Interviewer: The starting design is a 71-residue minibinder against a DUF177 domain-containing protein from a Tissierellia bacterium.

The target sequence, possibly one domain of the protein, is: MKKLISALQFQNSVEFDENYLLDLGGEGEDKAHIWGRLSREGQEYVLDYEGDALLSSTCDRCLEACQCSIHVDYCEQLDEETMEMGLEEIARQEFILQRPLQILCSQDCKGLCIHCGANLNKGACNCEAPVDPRLEKLLTLIKD

The binder starts as: NVREDRRYVEAVYEFFLKNADRMSKEELREIYREFMRYFRKALKLGEGEEEQKYLNLLKIYILGVRAKIRQ

The predicted pose of the binder on its target:
């Protein structure tokens, strides 16, 4: 951020194109790319950028490892507190803000069988809805 | 503590909903910045269910205020 602000002494806006490794709340650090500009409008700074990150996570339905793409489109007037955080931290917070609440390996994820835990995306399981052995025994007695 | 902070941000959001059409953009930015301060604080919390619900609530509030500013 300080380098970008220094460049604004000589021009009305300064462009940037940055790549980061960010902790986005997944399984480790993830690659993120942002590109945009910082502009000075009187006494105010305006930060305007887009970005993409690829989050490594776990599917919320089938628990398999998967990746989630996050796109951000940021345009805000900065206050002093936000400027002090720096560009990398601003981006990290924005990717977390735009991270979906539910992460799925695909929109059509079938999840796990509630009876045996098999991953239904890898094929149908062989289990029928299991009958409690106590209920099965009771049903035998009633049929008589 | 998270319970007190949650009550506060809920009260701020209720105020925003009732008054947004009468607020200047600078006043809306002050609400946005207040929610961002609580969001940053919430990012340092643990991964408990209540903490996660609070974080998700802040995301909704932040995006709502941001949308109003951009109208």

How does it sit?

Designer: Its second and third helices face the target. Binder R29, Y32, R33, R37, R40, R66 and R70 meet a polar, largely acidic surface that includes target E76, Q77, D79, E81 and E94. Binder F39, L43, K59, I62 and L63 gather around target I96 and L97, and binder N56 rests on target L101. All structures and binding effects here are predictions from evaluating modelled interfaces, with nothing measured.

Interviewer: Take R37M/R40K/K59L/R66K. Binder R37 and R40 pair with target E81, R66 pairs with target E76 and E94, and K59 hydrogen-bonds to the backbone of target I96. What happens?

Designer: It is far less likely to bind, by the model, and has no reliable pose. Methionine and leucine cannot replace those polar bonds, and lysine keeps arginine's charge with less hydrogen-bonding capacity. Any of these could contribute. The start remains the working design.

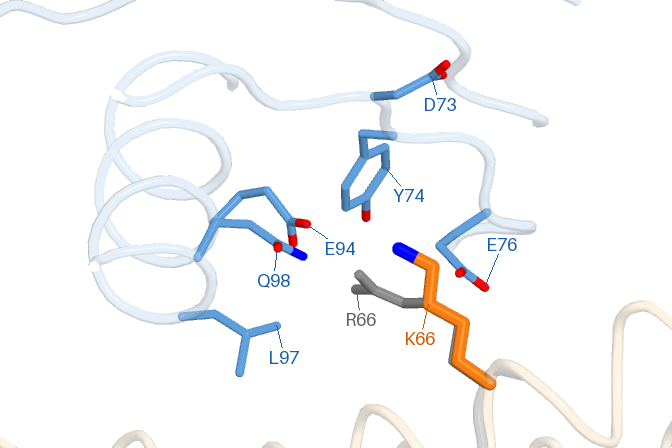
R66K is overlaid on the earlier pose near target E76 and E94, with the old side chain gray, the new one orange and target residues blue. Dashes in these pictures mark polar contacts in a single prediction; the text follows the consensus of the predictions, so the two can differ.

Interviewer: And R33V/R40I/L63Y/R66T? Binder R33 forms a salt bridge with target D79, L63 touches target L97, and R40 and R66 hold their glutamates.

Designer: This design underperforms badly in silico and is dropped. Its placement is uncertain, but losing so much positive charge opposite an acidic surface is a plausible cause. Tyrosine may also crowd target L97.

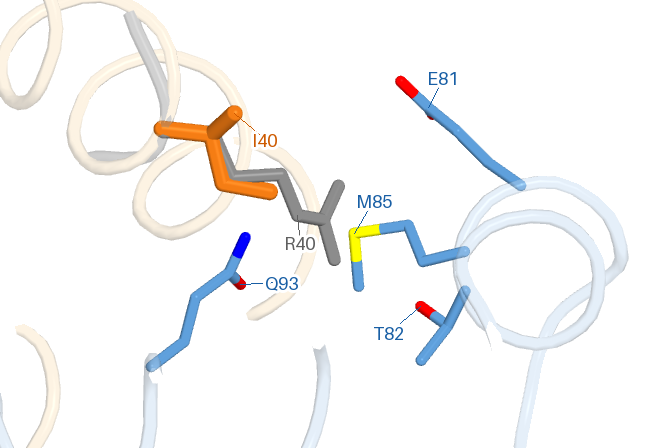
R40I is overlaid on the earlier pose beside target E81, T82, M85 and Q93.

Interviewer: In E26N/R29S/I62M/R66V, binder E26 grazes target Q77, R29 hydrogen-bonds to it, I62 lies against target L97, and R66 bridges target E76 and E94. How does it fare?

Designer: It is expected to be a much weaker binder, with no clear docking position. Serine probably falls short of target Q77, and valine cannot form salt bridges, though the mutations can't be judged separately.

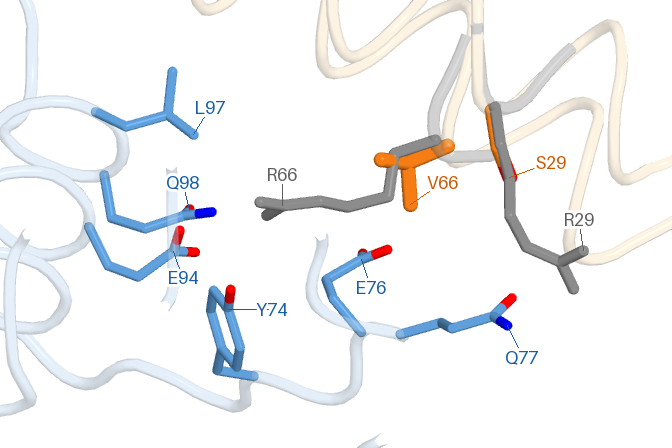
R66V and R29S are overlaid on the earlier pose near target E76, Q77 and E94.

Interviewer: What about F39W/L43V/K59T/R66N? Binder F39, L43 and K59 surround target I96 and L97, while R66 is paired with the glutamates.

Designer: It is far inferior by the score, and the complex is poorly defined. A larger ring beside shortened side chains may spoil the hydrophobic fit, while asparagine lacks arginine's charge and reach.

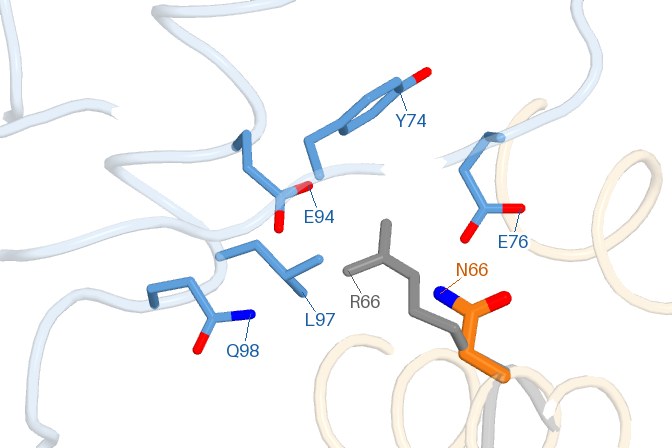
R66N is overlaid on the earlier pose near target E76, E94 and L97.

Interviewer: E47D changes a binder loop residue with no lasting target contact. Does it matter?

Designer: It performs about the same in silico. Aspartate also stays off the target and keeps the negative charge, which probably explains the tie. The start is still the working design.

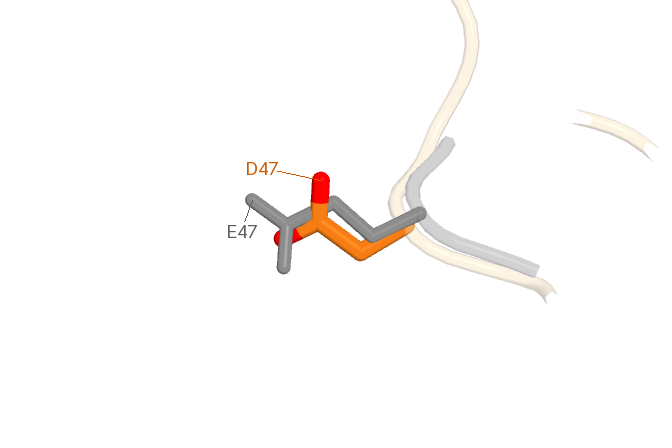
E47D is shown with no target residue close enough to draw.

Interviewer: Consider R29G/Y32H/R40A/I62M. Binder R29 meets target Q77, Y32 rests on target E76, and I62 on target L97. Binder R40 reaches target E81, T82, M85 and Q93.

Designer: By the model, binding becomes much less likely, and no dependable pose emerges. Alanine cannot span the surface R40 covers, and glycine removes a side chain while tending to loosen a helix. Both are reasonable suspects.

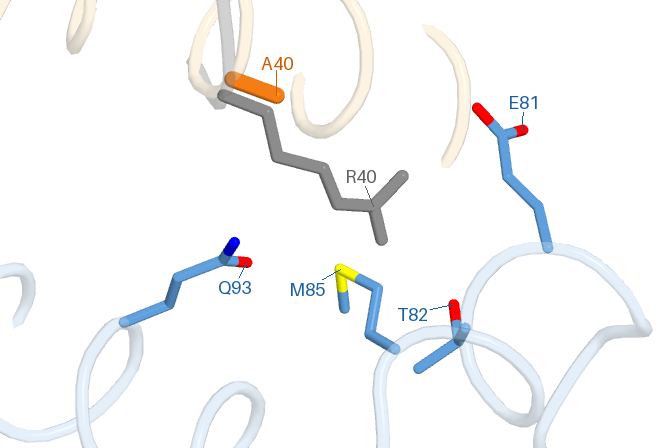
R40A is overlaid on the earlier pose facing target E81, T82, M85 and Q93.

Interviewer: How does M36H/R37E/R40L/I62N do? Binder M36 brushes target Q93, R37 and R40 share target E81, and I62 contacts target L97.

Designer: It underperforms by a wide margin in silico, without a settled placement. Target E81 would lose its positive partners and face another glutamate, so repulsion is plausible. Asparagine is also a poor chemical match for target L97.

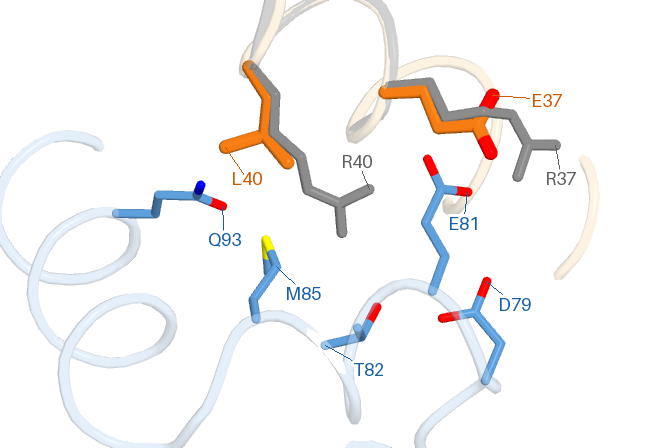
R40L and R37E are overlaid on the earlier pose near target D79, E81 and Q93.

Interviewer: L57M is in the binder's third helix, where the leucine has no regular contact with the target. What is the result?

Designer: It is expected to be a stronger binder and becomes the working design. Methionine makes no regular contact either, so the interface doesn't explain the gain. Packing within the binder might.

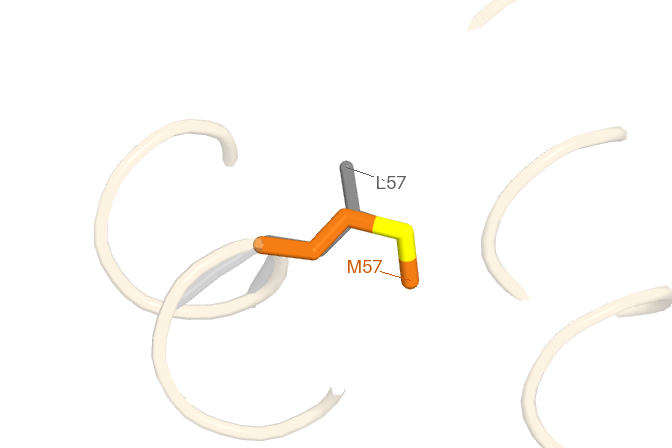
L57M is shown with no target residue within drawing range.

Interviewer: On that background, N1S/V2M/E30A/K44E changes the binder's N-terminus and second helix. None of the old residues consistently touches the target.

Designer: This design is superior by the score, so the whole set joins L57M in the working design. The new residues stay off the target too. Alanine favors helices and may help, but the contacts offer no explanation and no single mutation can take credit.

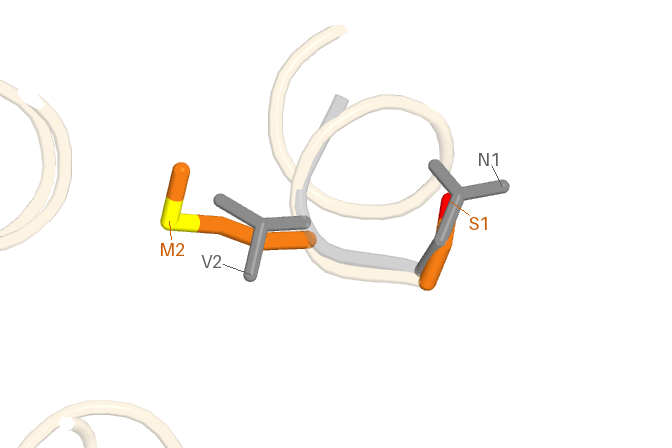
N1S and V2M are shown with no target residue nearby.

Interviewer: What of R37H/R40I/L43T/R66Y? Binder R37, R40 and R66 form salt bridges to the target's glutamates, and L43 leans on target I96.

Designer: It is much less likely to bind, by the model, and is set aside. No trustworthy pose is available. None of the replacements is reliably positive, and threonine offers target I96 less hydrophobic surface, so both kinds of contact may suffer.

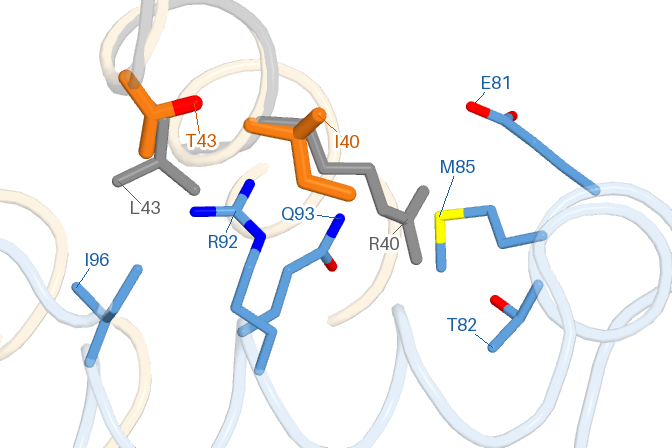
R40I and L43T are overlaid on the earlier pose near target E81, Q93 and I96.

Interviewer: M2V/A11K/Y32H/A42V restores the binder's original valine. Of the old residues, only Y32 has a steady contact, against target E76. What follows?

Designer: It is expected to be a far weaker binder, and its docking is unresolved. Y32H appears in an earlier poor design too, so the smaller ring may cover target E76 less well. But larger side chains at binder positions 11 and 42 could instead disturb the fold.

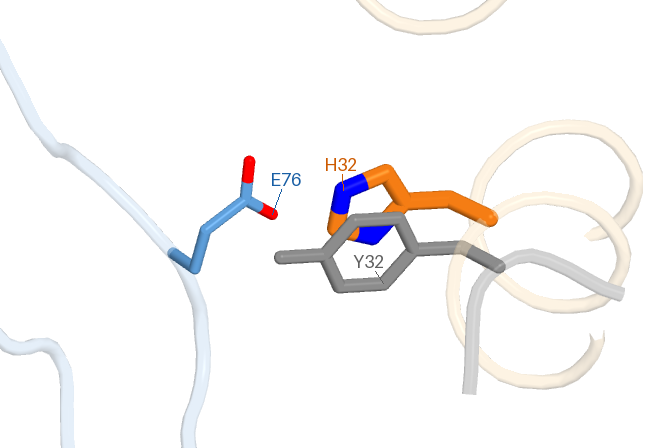
Y32H is shown beside target E76.

Interviewer: Now R37N/F39A/R40D/R66K. Binder R37 and R40 pair with target E81, F39 lies on target L97, and R66 pairs with target E76 and E94.

Designer: By the score it is greatly inferior, and it finds no convincing orientation. Aspartate could repel target E81, and alanine probably leaves a gap at target L97. With those alongside it, R66K can't tell us whether lysine alone would do.

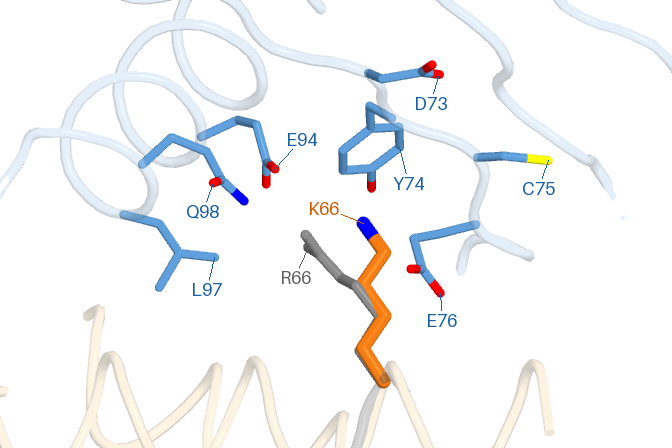
R66K is overlaid on the earlier pose near target E76, E94 and L97.

Interviewer: And R37M/R40I/K59L/R70E? Besides the arginines at target E81, this changes binder R70, which pairs with target E76. Binder K59 bonds to the backbone of target I96 and sits near the like-charged target R99.

Designer: It underperforms severely in silico, with no reliable pose. Any relief from repulsion at target R99 seems outweighed by the lost polar bonds and by a glutamate facing target E76.

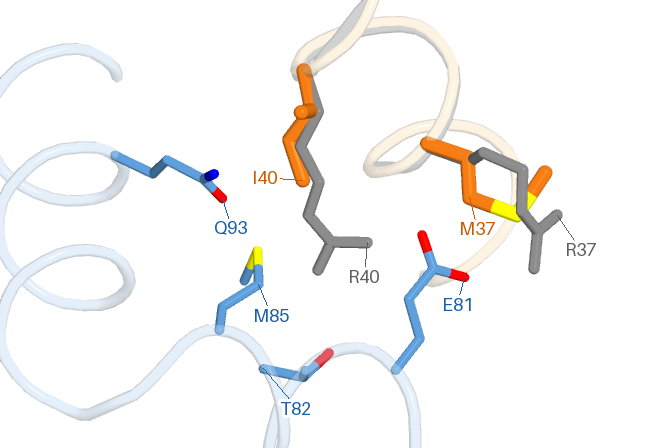
R40I and R37M are overlaid on the earlier pose near target E81, M85 and Q93.

Interviewer: R29K comes alone. In the working design, binder R29 lies against target Q77. What does lysine do?

Designer: The design is far less likely to bind, by the model, and is not kept. Lysine does hydrogen-bond to target Q77, but binder R33 loses its bond to that residue's backbone. Arginine's broad, flat tip may support the local arrangement in a way that charge alone cannot.

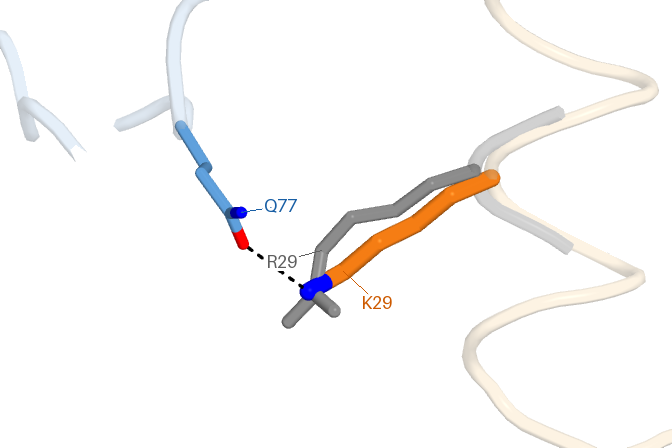
R29K is shown next to target Q77.

Interviewer: In M36D/R37N/F39W/R70K, binder M36 skims target Q93, F39 touches target L97, and R37 and R70 pair with target E81 and E76 respectively. What is the outcome?

Designer: A much weaker binder is expected, and its position is uncertain. Adding an acid while removing an arginine probably suits this acidic surface poorly. Tryptophan may be too bulky, although it never appears alone.

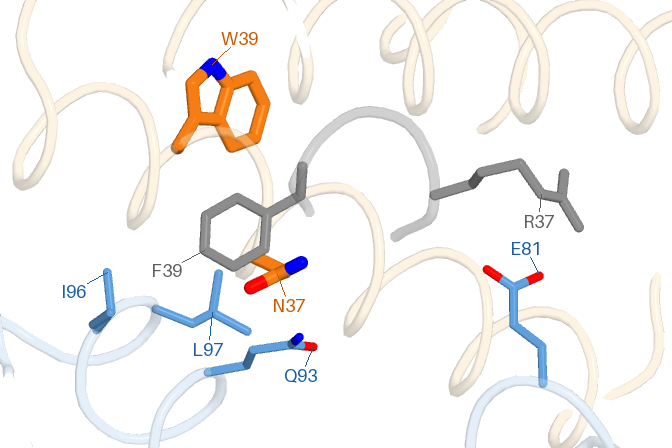
F39W and R37N are overlaid on the earlier pose near target E81, I96 and L97.

Interviewer: How about R33N/N56P/K59Y/L63Y? Binder R33 contacts target Q77 and D79, N56 touches target L101, and K59 and L63 sit against target L97.

Designer: It is far inferior by the score and lacks a well-defined pose. Proline could break the third helix, the tyrosines could crowd target L97, and asparagine may not reach R33's partners.

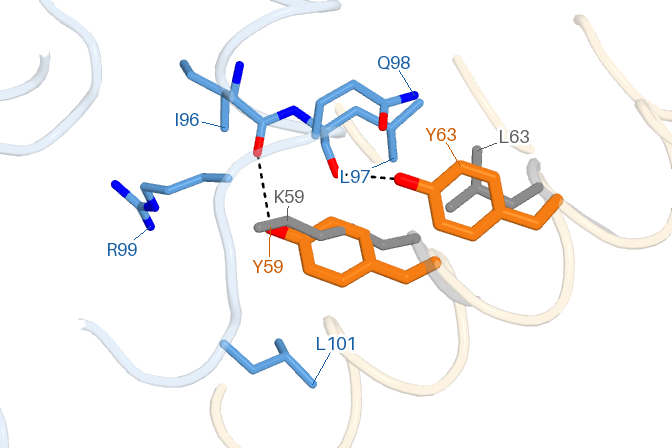
K59Y and L63Y are overlaid on the earlier pose near target I96, L97 and L101.

Interviewer: K53R alters a lysine in the binder's third helix that has no stable target contact. What changes?

Designer: It is about as likely to bind, by the model, and the working design stays as it is. The arginine also has no stable contact. Binder R37 gains packing against target E81, without an evident benefit.

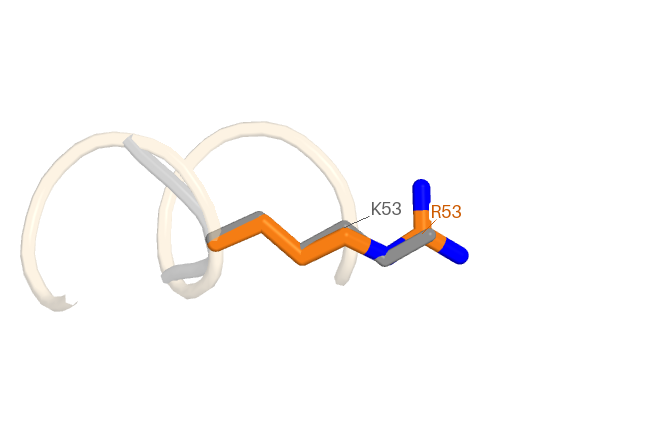
K53R is shown with no target residue close enough to include.

Interviewer: F35L/Q52R/K53R/G64A includes that mutation again. None of these binder residues keeps a contact with the target. How does it compare?

Designer: It outperforms the working design in silico and replaces it. The new residues make no steady contacts, but binder R33 regains its salt bridge with target D79. Alanine in place of glycine may stabilize the third helix, and added positive charge may suit the target. K53R alone is neutral, so the others or their combination probably matter.

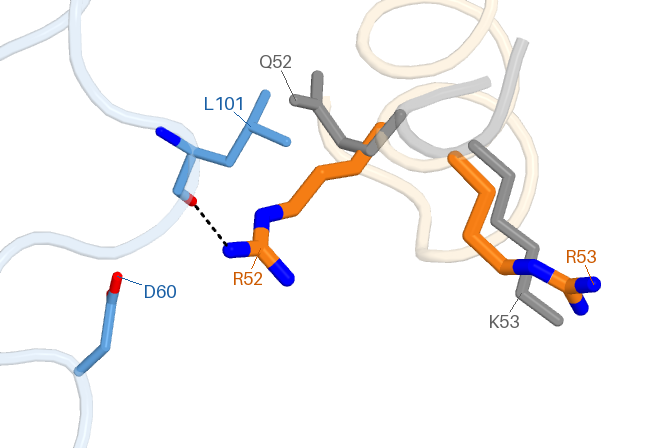
Q52R and K53R are shown with target D60 and L101.

Interviewer: Which design is best overall?

Designer: That one, which carries N1S/V2M/E30A/F35L/K44E/Q52R/K53R/L57M/G64A. It is expected to be a far stronger binder than the start, and its modelled interface is confident.

Its sequence is: SMREDRRYVEAVYEFFLKNADRMSKEELRAIYRELMRYFRKALELGEGEEERRYLNMLKIYILAVRAKIRQ

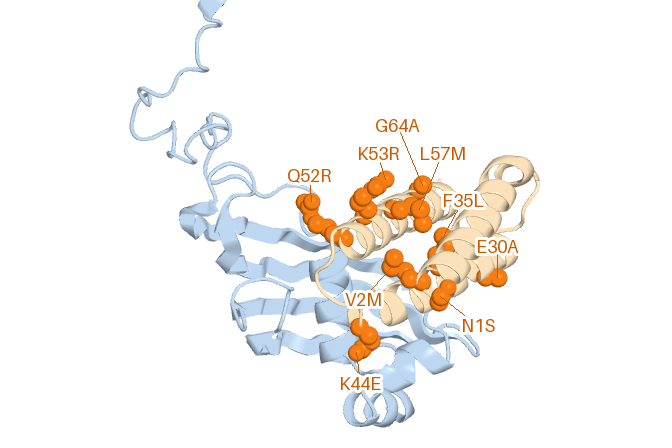
The final complex is shown with the target pale blue, the binder pale orange and side chains that differ from the start as orange spheres.

Interviewer: What does this target want from a binder?

Designer: The predictions favor long, positive side chains across its polar surface: binder R33 at target Q77 and D79, R40 at target E81 and Q93, R66 between target E76 and E94, and R70 at target E76. Binder Y32 covers target E76, and R29 rests on target Q77, where even lysine does poorly.

They also favor hydrophobic binder residues F39, L43, I62 and L63 around target I96 and L97, with binder K59 bonding to the nearby target backbone and N56 against target L101.

They argue against stripping the arginines, placing acids opposite the target's acids, resizing the hydrophobic cluster or putting proline in a contact helix. Most of that evidence comes from grouped mutations, so individual requirements remain uncertain. Every predicted gain comes from keeping the contact residues and changing positions that have no steady contact with the target.